# Designing a nanobody against a Streptomyces NUDIX domain-containing protein

Target sequence: MRAPGHPLTAALLLRDTAGRVLLLHPRDRTYWQLPGGLVEANESPRAAARREAREETGLDIEPGPLHVVEWVPARTAGRRGRLAFVFTAPTLTAGQIAGIRLQPEEIDAYQLVPPSRAHVLLHPRIAARLRRGPYYREAPFPERTHS

Starting nanobody, numbered sequentially rather than by an antibody scheme: QVQLQESGGGLVMTGGSLRLSCAVSGRTSGILSIAWFRQAPGKEREFVSGMNWASGRTYSADSVKDRFTISRDKTKNTVYLQMNSLKPEDTAVYYCAAGDGFTRNSDRVEGLMDYWGQGTQVTVSS

The two are predicted to dock like this:
């Protein structure tokens, strides 16, 4: 019997020289997202972040140091909790920005926005990951308090 | 922060040509896209043609893609809309707009525009 597995996600925090964050808009979604996605079988989170950014934007970016890894508890019974990785990256050049080519089946827009706007455009859980802090964090339990 | 000023509108006969200009000034380093829109009386504003500011790649609405061309003079921070084979249905106020995002989806372009010019009238007579 194999050990229980947990899903992993990996994303890149891409910035331009003004410190603006690259966000992607997935088709059929309300929130913007960082470049990234699910880690595949036998793939490291670092490799997944690189692969997803290339697929979604056409940019081949070697991920830099880890920004955060967050444990996200399951929100419903029978679902699995997961780990979400966010890596830093070298500052995007003007040439790299000019070369962005979206994957049209999945991503329909991109934006470079100041961090304050990124916090509004991203889902609140993802936006929380942008803050600096300890590398390992745990998202709050799913039980809702009002407010 | 970013200011846009259209010019070049006017009266032209069916089949004629016209070139609109959009002068871009202010803090242009944050712009990722520029687009032309138009609004005819009693109709909603619609996307006409757009440009990725960083790459120079362009897109146009299907209704005009064979007749209208968007271009840029990099030295003057000016964007143009060359309109050929004009038809009466092209009569509208034309607006230049700019924003910090880019999309190829014509239905979403307007939502990415943060700055707007005041518009220039184009009238195509029979």
């Amino acid at each position: 019997m194999r050990a229980p597995g947990h899903p992993l996600t990996a994303a890149l925090l891409l910035r331009d020289t003004a410190g603006r964050v690259l966000l992607l808009h997935p088709r059929d979604r309300t929130y913007w997202q960082l470049p990234g996605g699910l880690v595949e079988a036998n793939e490291s989170p670092r490799a997944a972040a690189r692969r997803e950014a290339r697929e979604e934007t056409g940019l081949d970016i070697e991920p830099g140091p880890l920004h955060v890894v967050e444990w996200v508890p399951a929100r419903t019974a029978g679902r699995r909790g997961r780990l979400a990785f966010v890596f830093t990256a070298p500052t995007l050049t003007a040439g790299q920005i000019a070369g962005i080519r979206l994957q049209p089946e999945e991503i329909d827009a991109y934006q470079l926005v100041p961090p304050s706007r990124a916090h509004v455009l991203l889902h609140p859980r993802i936006a929380a990951r942008l803050r600096r802090g300890p590398y390992y964090r745990e998202a709050p339990f799913p039980e809702r308090t009002h407010s | 922060q970013v200011q846009l000023q259209e010019s070049g509108g006017g009266l032209v006969m069916t089949g004629g040509s016209l070139r609109l200009s959009c002068a871009v000034s202010g803090r242009t380093s944050g712009i990722l896209s520029i687009a032309w829109f138009r609004q005819a009386p009693g109709k909603e504003r619609e996307f006409v043609s757009g440009m990725n500011w960083a790459s120079g790649r362009t897109y146009s609405a299907d209704s005009v893609k064979d007749r209208f061309t968007i271009s840029r003079d990099k030295t003057k921070n000016t964007v143009y809309l060359q309109m050929n084979s004009l038809k009466p249905e092209d009569t509208a106020v034309y607006y230049c707009a700019a924003g910090d995002g880019f999309t190829r989806n014509s239905d979403r372009v307007e939502g990415l525009m943060d700055y707007w010019g005041q518009g220039t009238q184009v009238t195509v007579s029979s």

All structures and binding changes here are computed predictions, with none measured in the lab.

## CDR2 and CDR3

Problem 1. Briefly: what does p.Ala54Leu/p.Gly101Val do to binding?

Solution. It greatly impairs predicted binding, so the starting design remains the baseline. In CDR2, Leu54 keeps alanine's contact with target Ala98 but loses target Ile97. In CDR3, Val101 packs against target Trp32 and Gln111, where glycine made little contact. Backbone hydrogen bonds to target Arg20 and Leu112 disappear, suggesting that the added bulk displaces the loops.

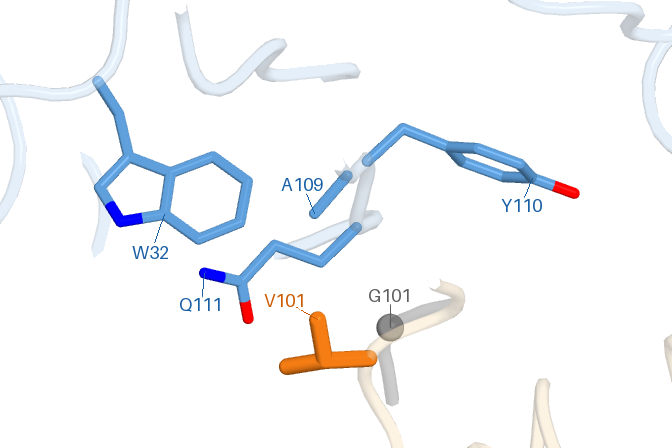
Substitution p.Gly101Val (old side chain gray, new orange) with target Trp32, Tyr110 and Gln111 (blue). The close-ups each come from a single predicted structure, whose polar contacts are dashed; a bond that most other predictions lack is treated as absent in the text.

Problem 2. Evaluate the effect of p.Ser55Thr on affinity.

Solution. Predicted affinity decreases sharply. Binder Ser55 rests against target Ala98, whereas the threonine variant cannot be placed reliably. Threonine keeps the hydroxyl but branches next to the backbone, which may crowd this spot.

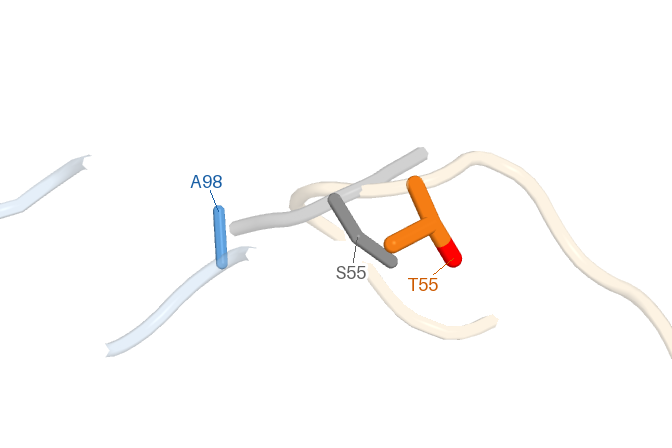
Substitution p.Ser55Thr beside target Ala98.

Problem 3. If p.Arg104Asn/p.Arg108Lys were the only difference from the baseline, would binding remain the same?

Solution. Yes, predicted binding stays about the same. Binder position 104 gives up only a glancing contact with target Asp108. Binder Lys108, still positive, preserves arginine's salt bridge to that aspartate.

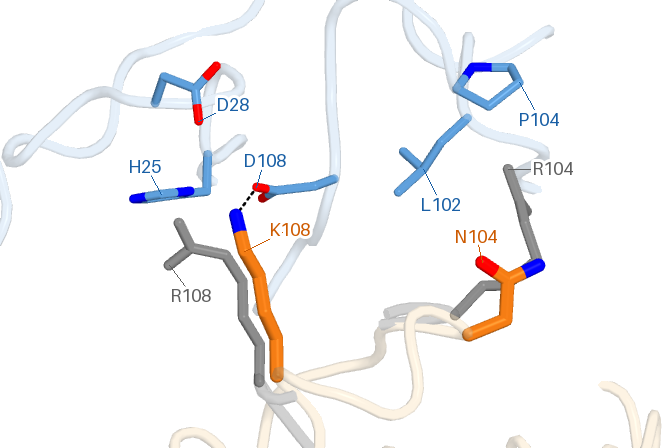
Substitutions p.Arg104Asn/p.Arg108Lys near target His25 and Asp108.

Problem 4. Is p.Asp100Met/p.Thr103Asp harmful or helpful to the complex?

Solution. Very harmful, the prediction says. Binder Asp100 pairs backbones with target Leu112 and forms a salt bridge with target Arg117, while binder Thr103 hydrogen-bonds to the backbone of target Asp108. The variant has no dependable binding geometry. Its new Asp103 might repel target Asp108, but neither substitution is tested alone.

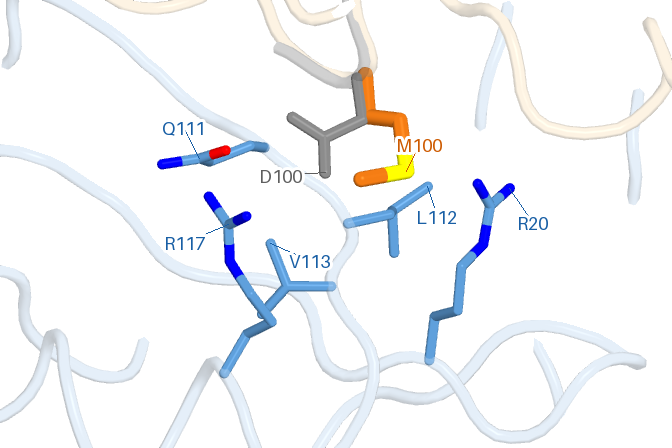
Substitution p.Asp100Met with target Gln111, Leu112 and Arg117.

## CDR1 and CDR3

Problem 5. State how p.Gly30Leu/p.Leu32Val alters the interaction.

Solution. The modelled interaction is enhanced, and this variant becomes the baseline. In CDR1, Leu30 keeps glycine's backbone hydrogen bond to target Arg20 and adds packing, plausibly along the arginine's hydrocarbon stem. The smaller binder Val32 still touches target Tyr110 and Leu112 but leaves target Gln111, which now hydrogen-bonds to binder Asp100. Either substitution, or both, could supply the gain.

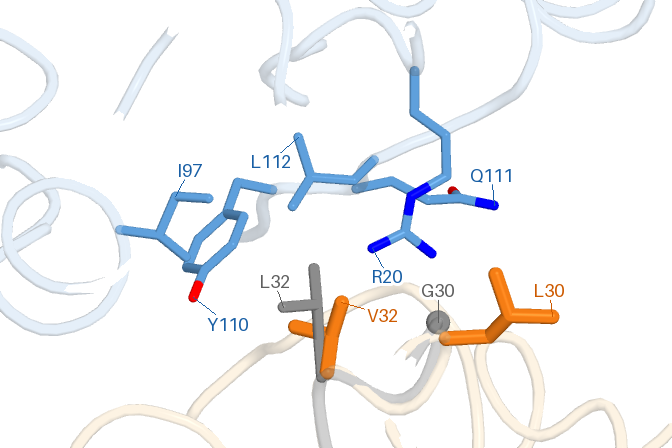
Substitutions p.Gly30Leu/p.Leu32Val with target Arg20, Tyr110, Gln111 and Leu112.

Problem 6. Frankly, is p.Leu30Pro/p.Arg108Tyr/p.Leu112Gly bad news for binding?

Solution. Yes, predicted binding suffers badly. In the baseline, binder Leu30, Arg108 and Leu112 engage target Arg20, Asp108 and Trp32, respectively; the variant's placement is uncertain. Proline restricts the backbone, tyrosine removes a positive charge and glycine removes a hydrophobic side chain, so any of them could contribute.

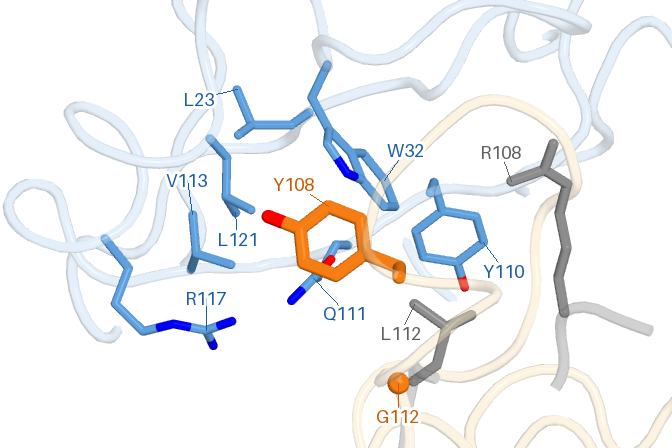
Substitutions p.Arg108Tyr/p.Leu112Gly, overlaid on the baseline pose, with target Trp32, Tyr110 and Gln111.

Problem 7. In short, what does p.Leu30Ile/p.Phe102Leu mean for binding?

Solution. It severely impairs modelled binding. Binder Ile30 retains the backbone bond to target Arg20 but loses the packing, and binder Val32 parts from target Leu112. Binder Leu102 keeps phenylalanine's backbone bond and packing with target Tyr110, though it may fit less well than a ring. New CDR3 contacts with target Asp108 and Gln111 do not compensate.

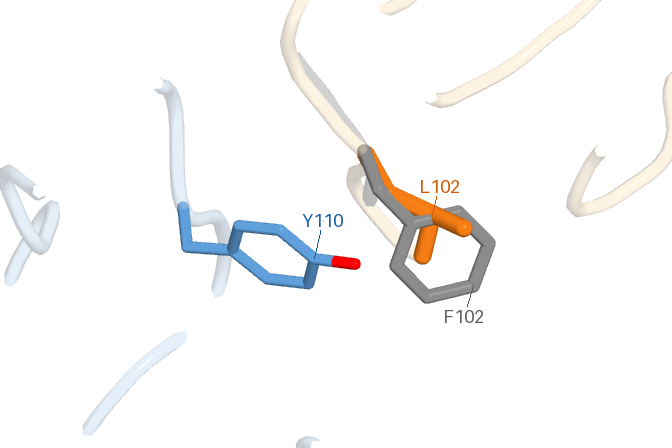
Substitution p.Phe102Leu beside target Tyr110.

Problem 8. Evaluate how p.Leu30Phe/p.Phe102Trp affects affinity.

Solution. Computed affinity decreases, though less than in the previous round. The backbone bonds and packing with target Arg20 and Tyr110 persist, and binder Phe30 also reaches target Ala18. These contacts do not explain the loss.

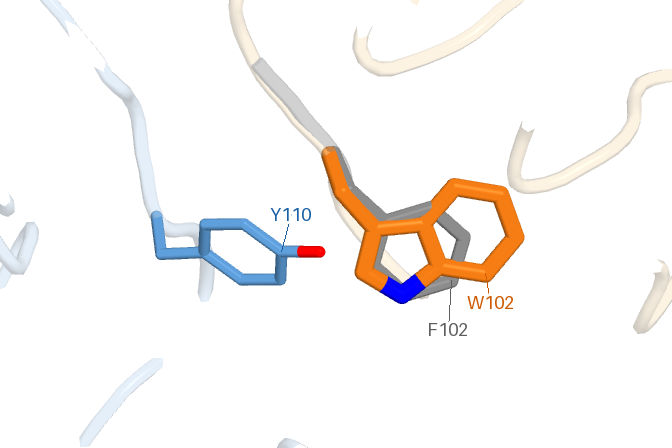
Substitution p.Phe102Trp beside target Tyr110.

## Charged positions in CDR3 and CDR2

Problem 9. With p.Asp100Ser as the only change, would binding stay the same?

Solution. No, it is predicted to increase, and Ser100 joins the baseline. Serine keeps the backbone pairing with target Leu112 and adds a side-chain hydrogen bond to that residue's backbone. Aspartate's contacts with target Gln111 and salt bridge to target Arg117 are gone. Perhaps stripping water from the carboxylate costs more than those contacts repay.

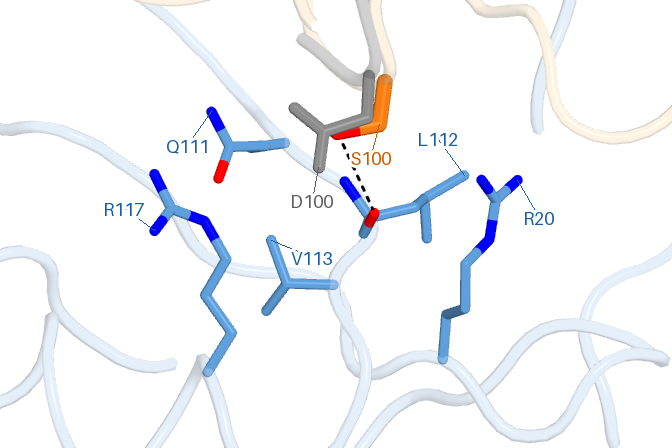
Substitution p.Asp100Ser with target Gln111, Leu112 and Arg117.

Problem 10. Does p.Asn105Arg/p.Arg108Met help or harm the complex?

Solution. Neither; it is modelled as roughly neutral. Binder Met108 still lies against target His25 but loses arginine's hydrogen bond there and its salt bridge to target Asp108. Binder Arg105 now bridges to that aspartate, which asparagine only grazed, so the relocated charge may compensate.

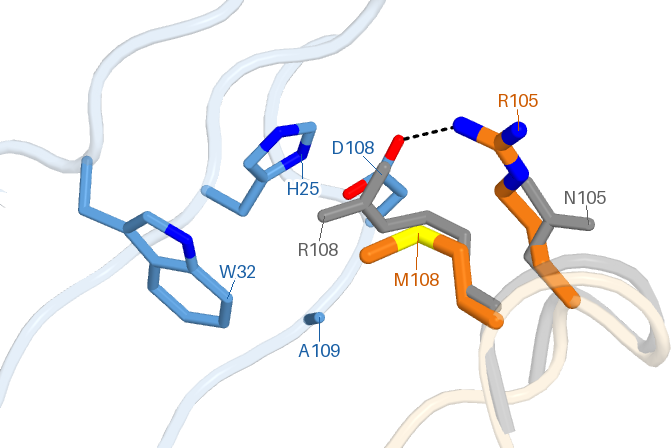
Substitutions p.Asn105Arg/p.Arg108Met with target His25 and Asp108.

Problem 11. State how p.Arg57Phe/p.Ser100Asn changes the interaction.

Solution. It leaves the predicted interaction essentially unaltered. Binder Asn100 reproduces serine's bonds to target Leu112. Binder Arg57 bonds to the backbone of target Ile100 but lies against the likewise positive target Arg101, whereas Phe57 makes no lasting contact. Losing an attraction and a repulsion together may even out.

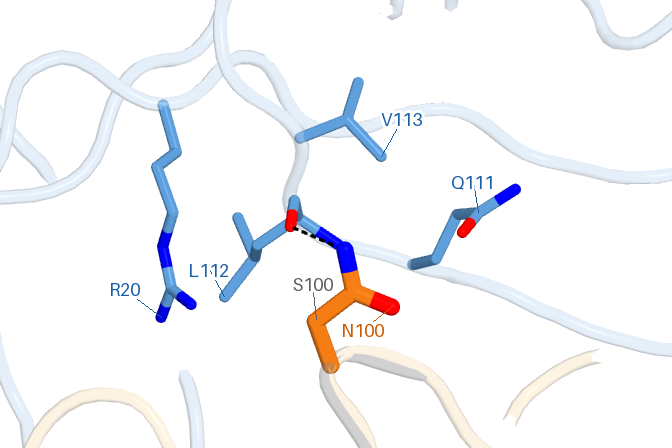
Substitution p.Ser100Asn with target Gln111, Leu112 and Val113.

Problem 12. Honestly, is p.Ala54Gly/p.Ser55Asn/p.Arg57Asn bad news for binding?

Solution. No, good news: predicted binding rises, and all three substitutions enter the baseline. Binder positions 54 and 55 previously packed against target Ala98; now Gly54 only brushes it and Asn55 hydrogen-bonds to its backbone. Binder Asn57 drops arginine's contacts, removing the positive charge beside target Arg101. The new bond and reduced repulsion may both help, but this round cannot separate them.

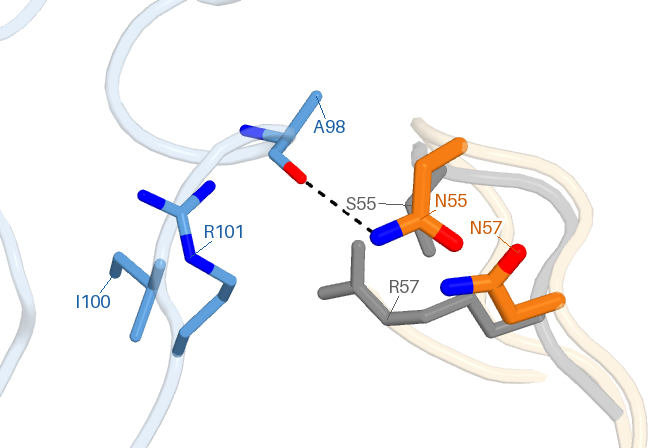
Substitutions p.Ser55Asn/p.Arg57Asn with target Ala98, Ile100 and Arg101.

## CDR3 around target Trp32 and Gln111

Problem 13. Briefly: how does p.Leu112Trp affect binding?

Solution. It strongly impairs predicted binding. Binder Trp112 touches target Trp32, as leucine does, and also reaches target Ala109. The contacts alone do not account for the drop, although the bulky indole may fit poorly in a space that suits leucine.

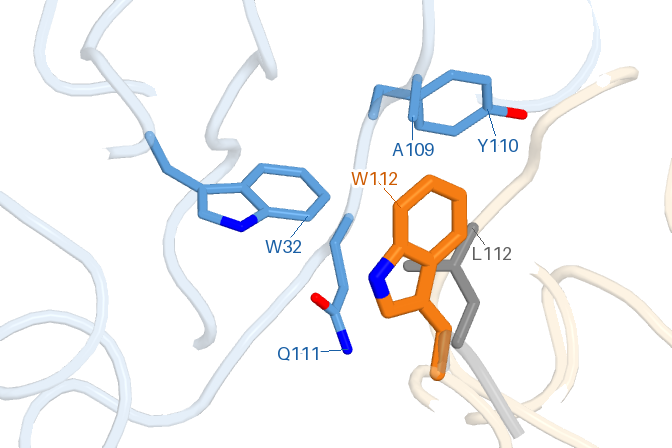
Substitution p.Leu112Trp with target Trp32 and Ala109.

Problem 14. Assess the effect of p.Ser100His/p.Asp114Gln on affinity.

Solution. There is no discernible effect on computed affinity. Binder Gln114 skims target Gln111, where aspartate had no stable contact. Binder His100 keeps the backbone pairing with target Leu112 without serine's side-chain bond, suggesting that the latter is dispensable.

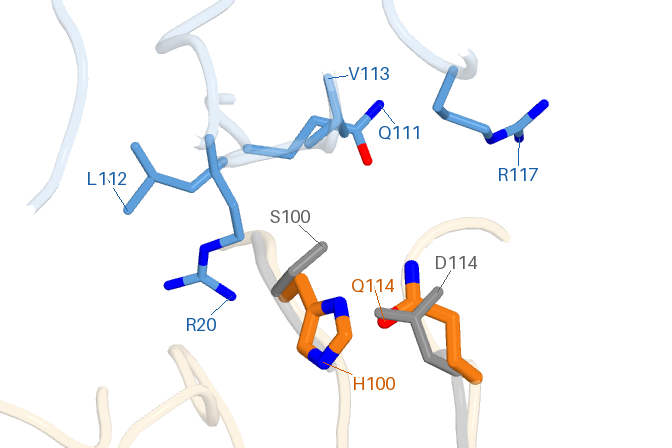
Substitutions p.Ser100His/p.Asp114Gln with target Gln111, Leu112 and Arg117.

## The CDR1 loop

Problem 15. If only p.Ser29Lys differed from the baseline, would binding be unchanged?

Solution. Yes, it is expected to stay much the same. Serine and lysine alike make only marginal contact with target Arg20. A salt bridge appears between binder Asp114 and target Arg117, without evident benefit.

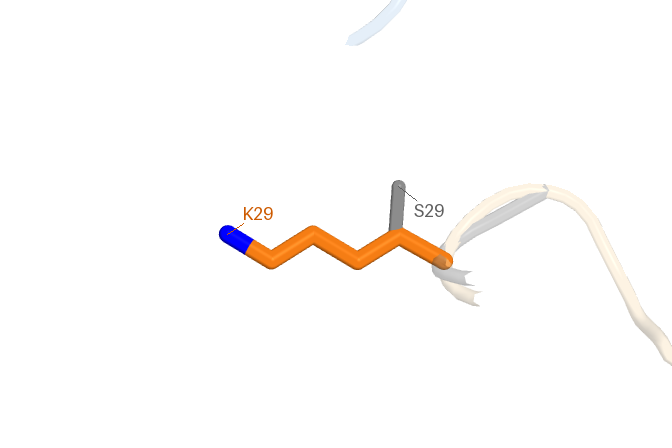
Substitution p.Ser29Lys, with no target residue close enough to draw.

Problem 16. Is p.Arg27Val helpful or harmful to the complex?

Solution. Neither; the prediction is roughly neutral. Binder Arg27 scarcely reaches target Ala18, and valine has no consistent partner, so this position probably contributes little.

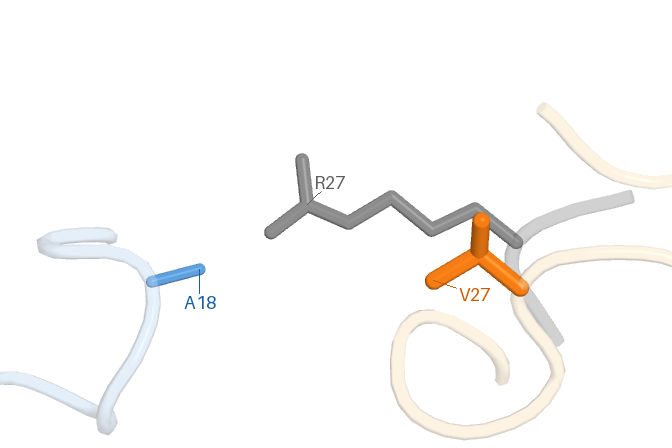
Substitution p.Arg27Val near target Ala18.

## CDR2 and CDR3 along the target backbone

Problem 17. Describe how p.Gly54Phe/p.Asn55Ile/p.Thr103Leu alters the interaction.

Solution. The modelled interaction is greatly diminished, and no trustworthy arrangement emerges. Binder Asn55 and Thr103 hydrogen-bond to the backbones of target Ala98 and Asp108, which isoleucine and leucine side chains cannot do. Binder Phe54 may also crowd target Ala98, though the individual effects are unresolved.

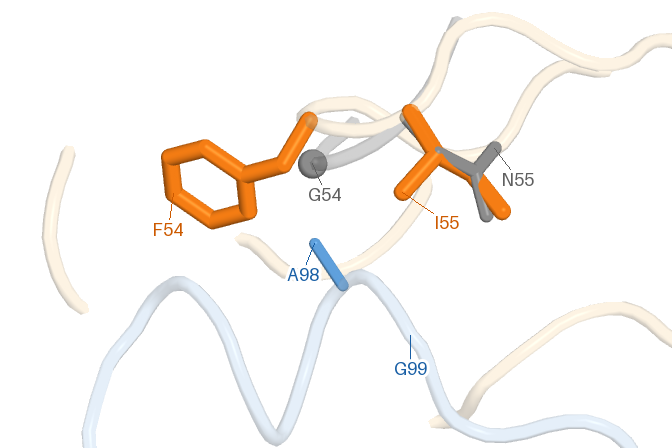
Substitutions p.Gly54Phe/p.Asn55Ile, overlaid on the baseline pose, with target Ala98 and Gly99.

Problem 18. Plainly put, is p.Ser100Pro bad news for binding?

Solution. No, the predicted effect is about neutral. Binder Pro100 loses serine's side-chain bond but keeps the backbone bond with target Leu112, presumably through its carbonyl, since proline lacks an amide hydrogen. Binder Asp114 also gains a salt bridge to target Arg117.

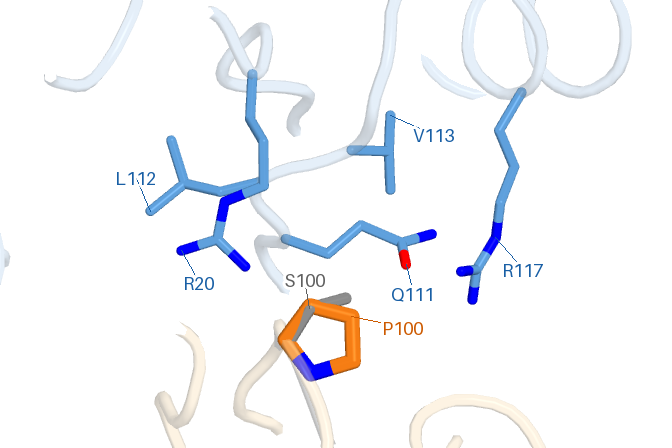
Substitution p.Ser100Pro with target Gln111, Leu112 and Arg117.

## What this target wants from a binder

The best design comes from round 12 and carries p.Gly30Leu/p.Leu32Val/p.Ala54Gly/p.Ser55Asn/p.Arg57Asn/p.Asp100Ser. Its interface is confidently modelled, and its predicted binding is far better than the starting design's.

Final sequence: QVQLQESGGGLVMTGGSLRLSCAVSGRTSLIVSIAWFRQAPGKEREFVSGMNWGNGNTYSADSVKDRFTISRDKTKNTVYLQMNSLKPEDTAVYYCAAGSGFTRNSDRVEGLMDYWGQGTQVTVSS

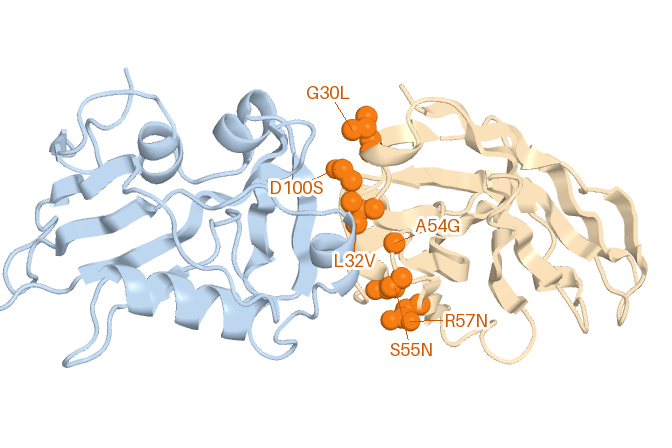
The whole final complex, with the target pale blue, the binder pale orange and side chains that differ from the start as orange spheres.

The predictions favor a CDR3 that follows the target strand from Asp108 to Leu112, hydrogen-bonding to its backbone through binder positions 100, 102 and 103. Binder position 100 does better with uncharged serine than aspartate, and variants carrying asparagine, histidine or proline roughly match serine. Aromatic Phe102 and polar Thr103 seem worth keeping in the binder, although neither is changed alone. Binder Leu112 suits target Trp32, and a positive side chain at binder position 108, or possibly 105, complements target Asp108.

In CDR1, the favored pair is aliphatic: Leu30 against target Arg20 and Val32 against target Tyr110. In CDR2, the favored design has Asn52 bonding to target Tyr110, Asn55 bonding to the backbone of target Ala98, a tiny Gly54 and a neutral Asn57.

The predictions argue directly against threonine at binder position 55 and tryptophan at 112. Combined substitutions also caution against bulk at binder positions 54 and 101, and against replacing Leu30 and Phe102 together.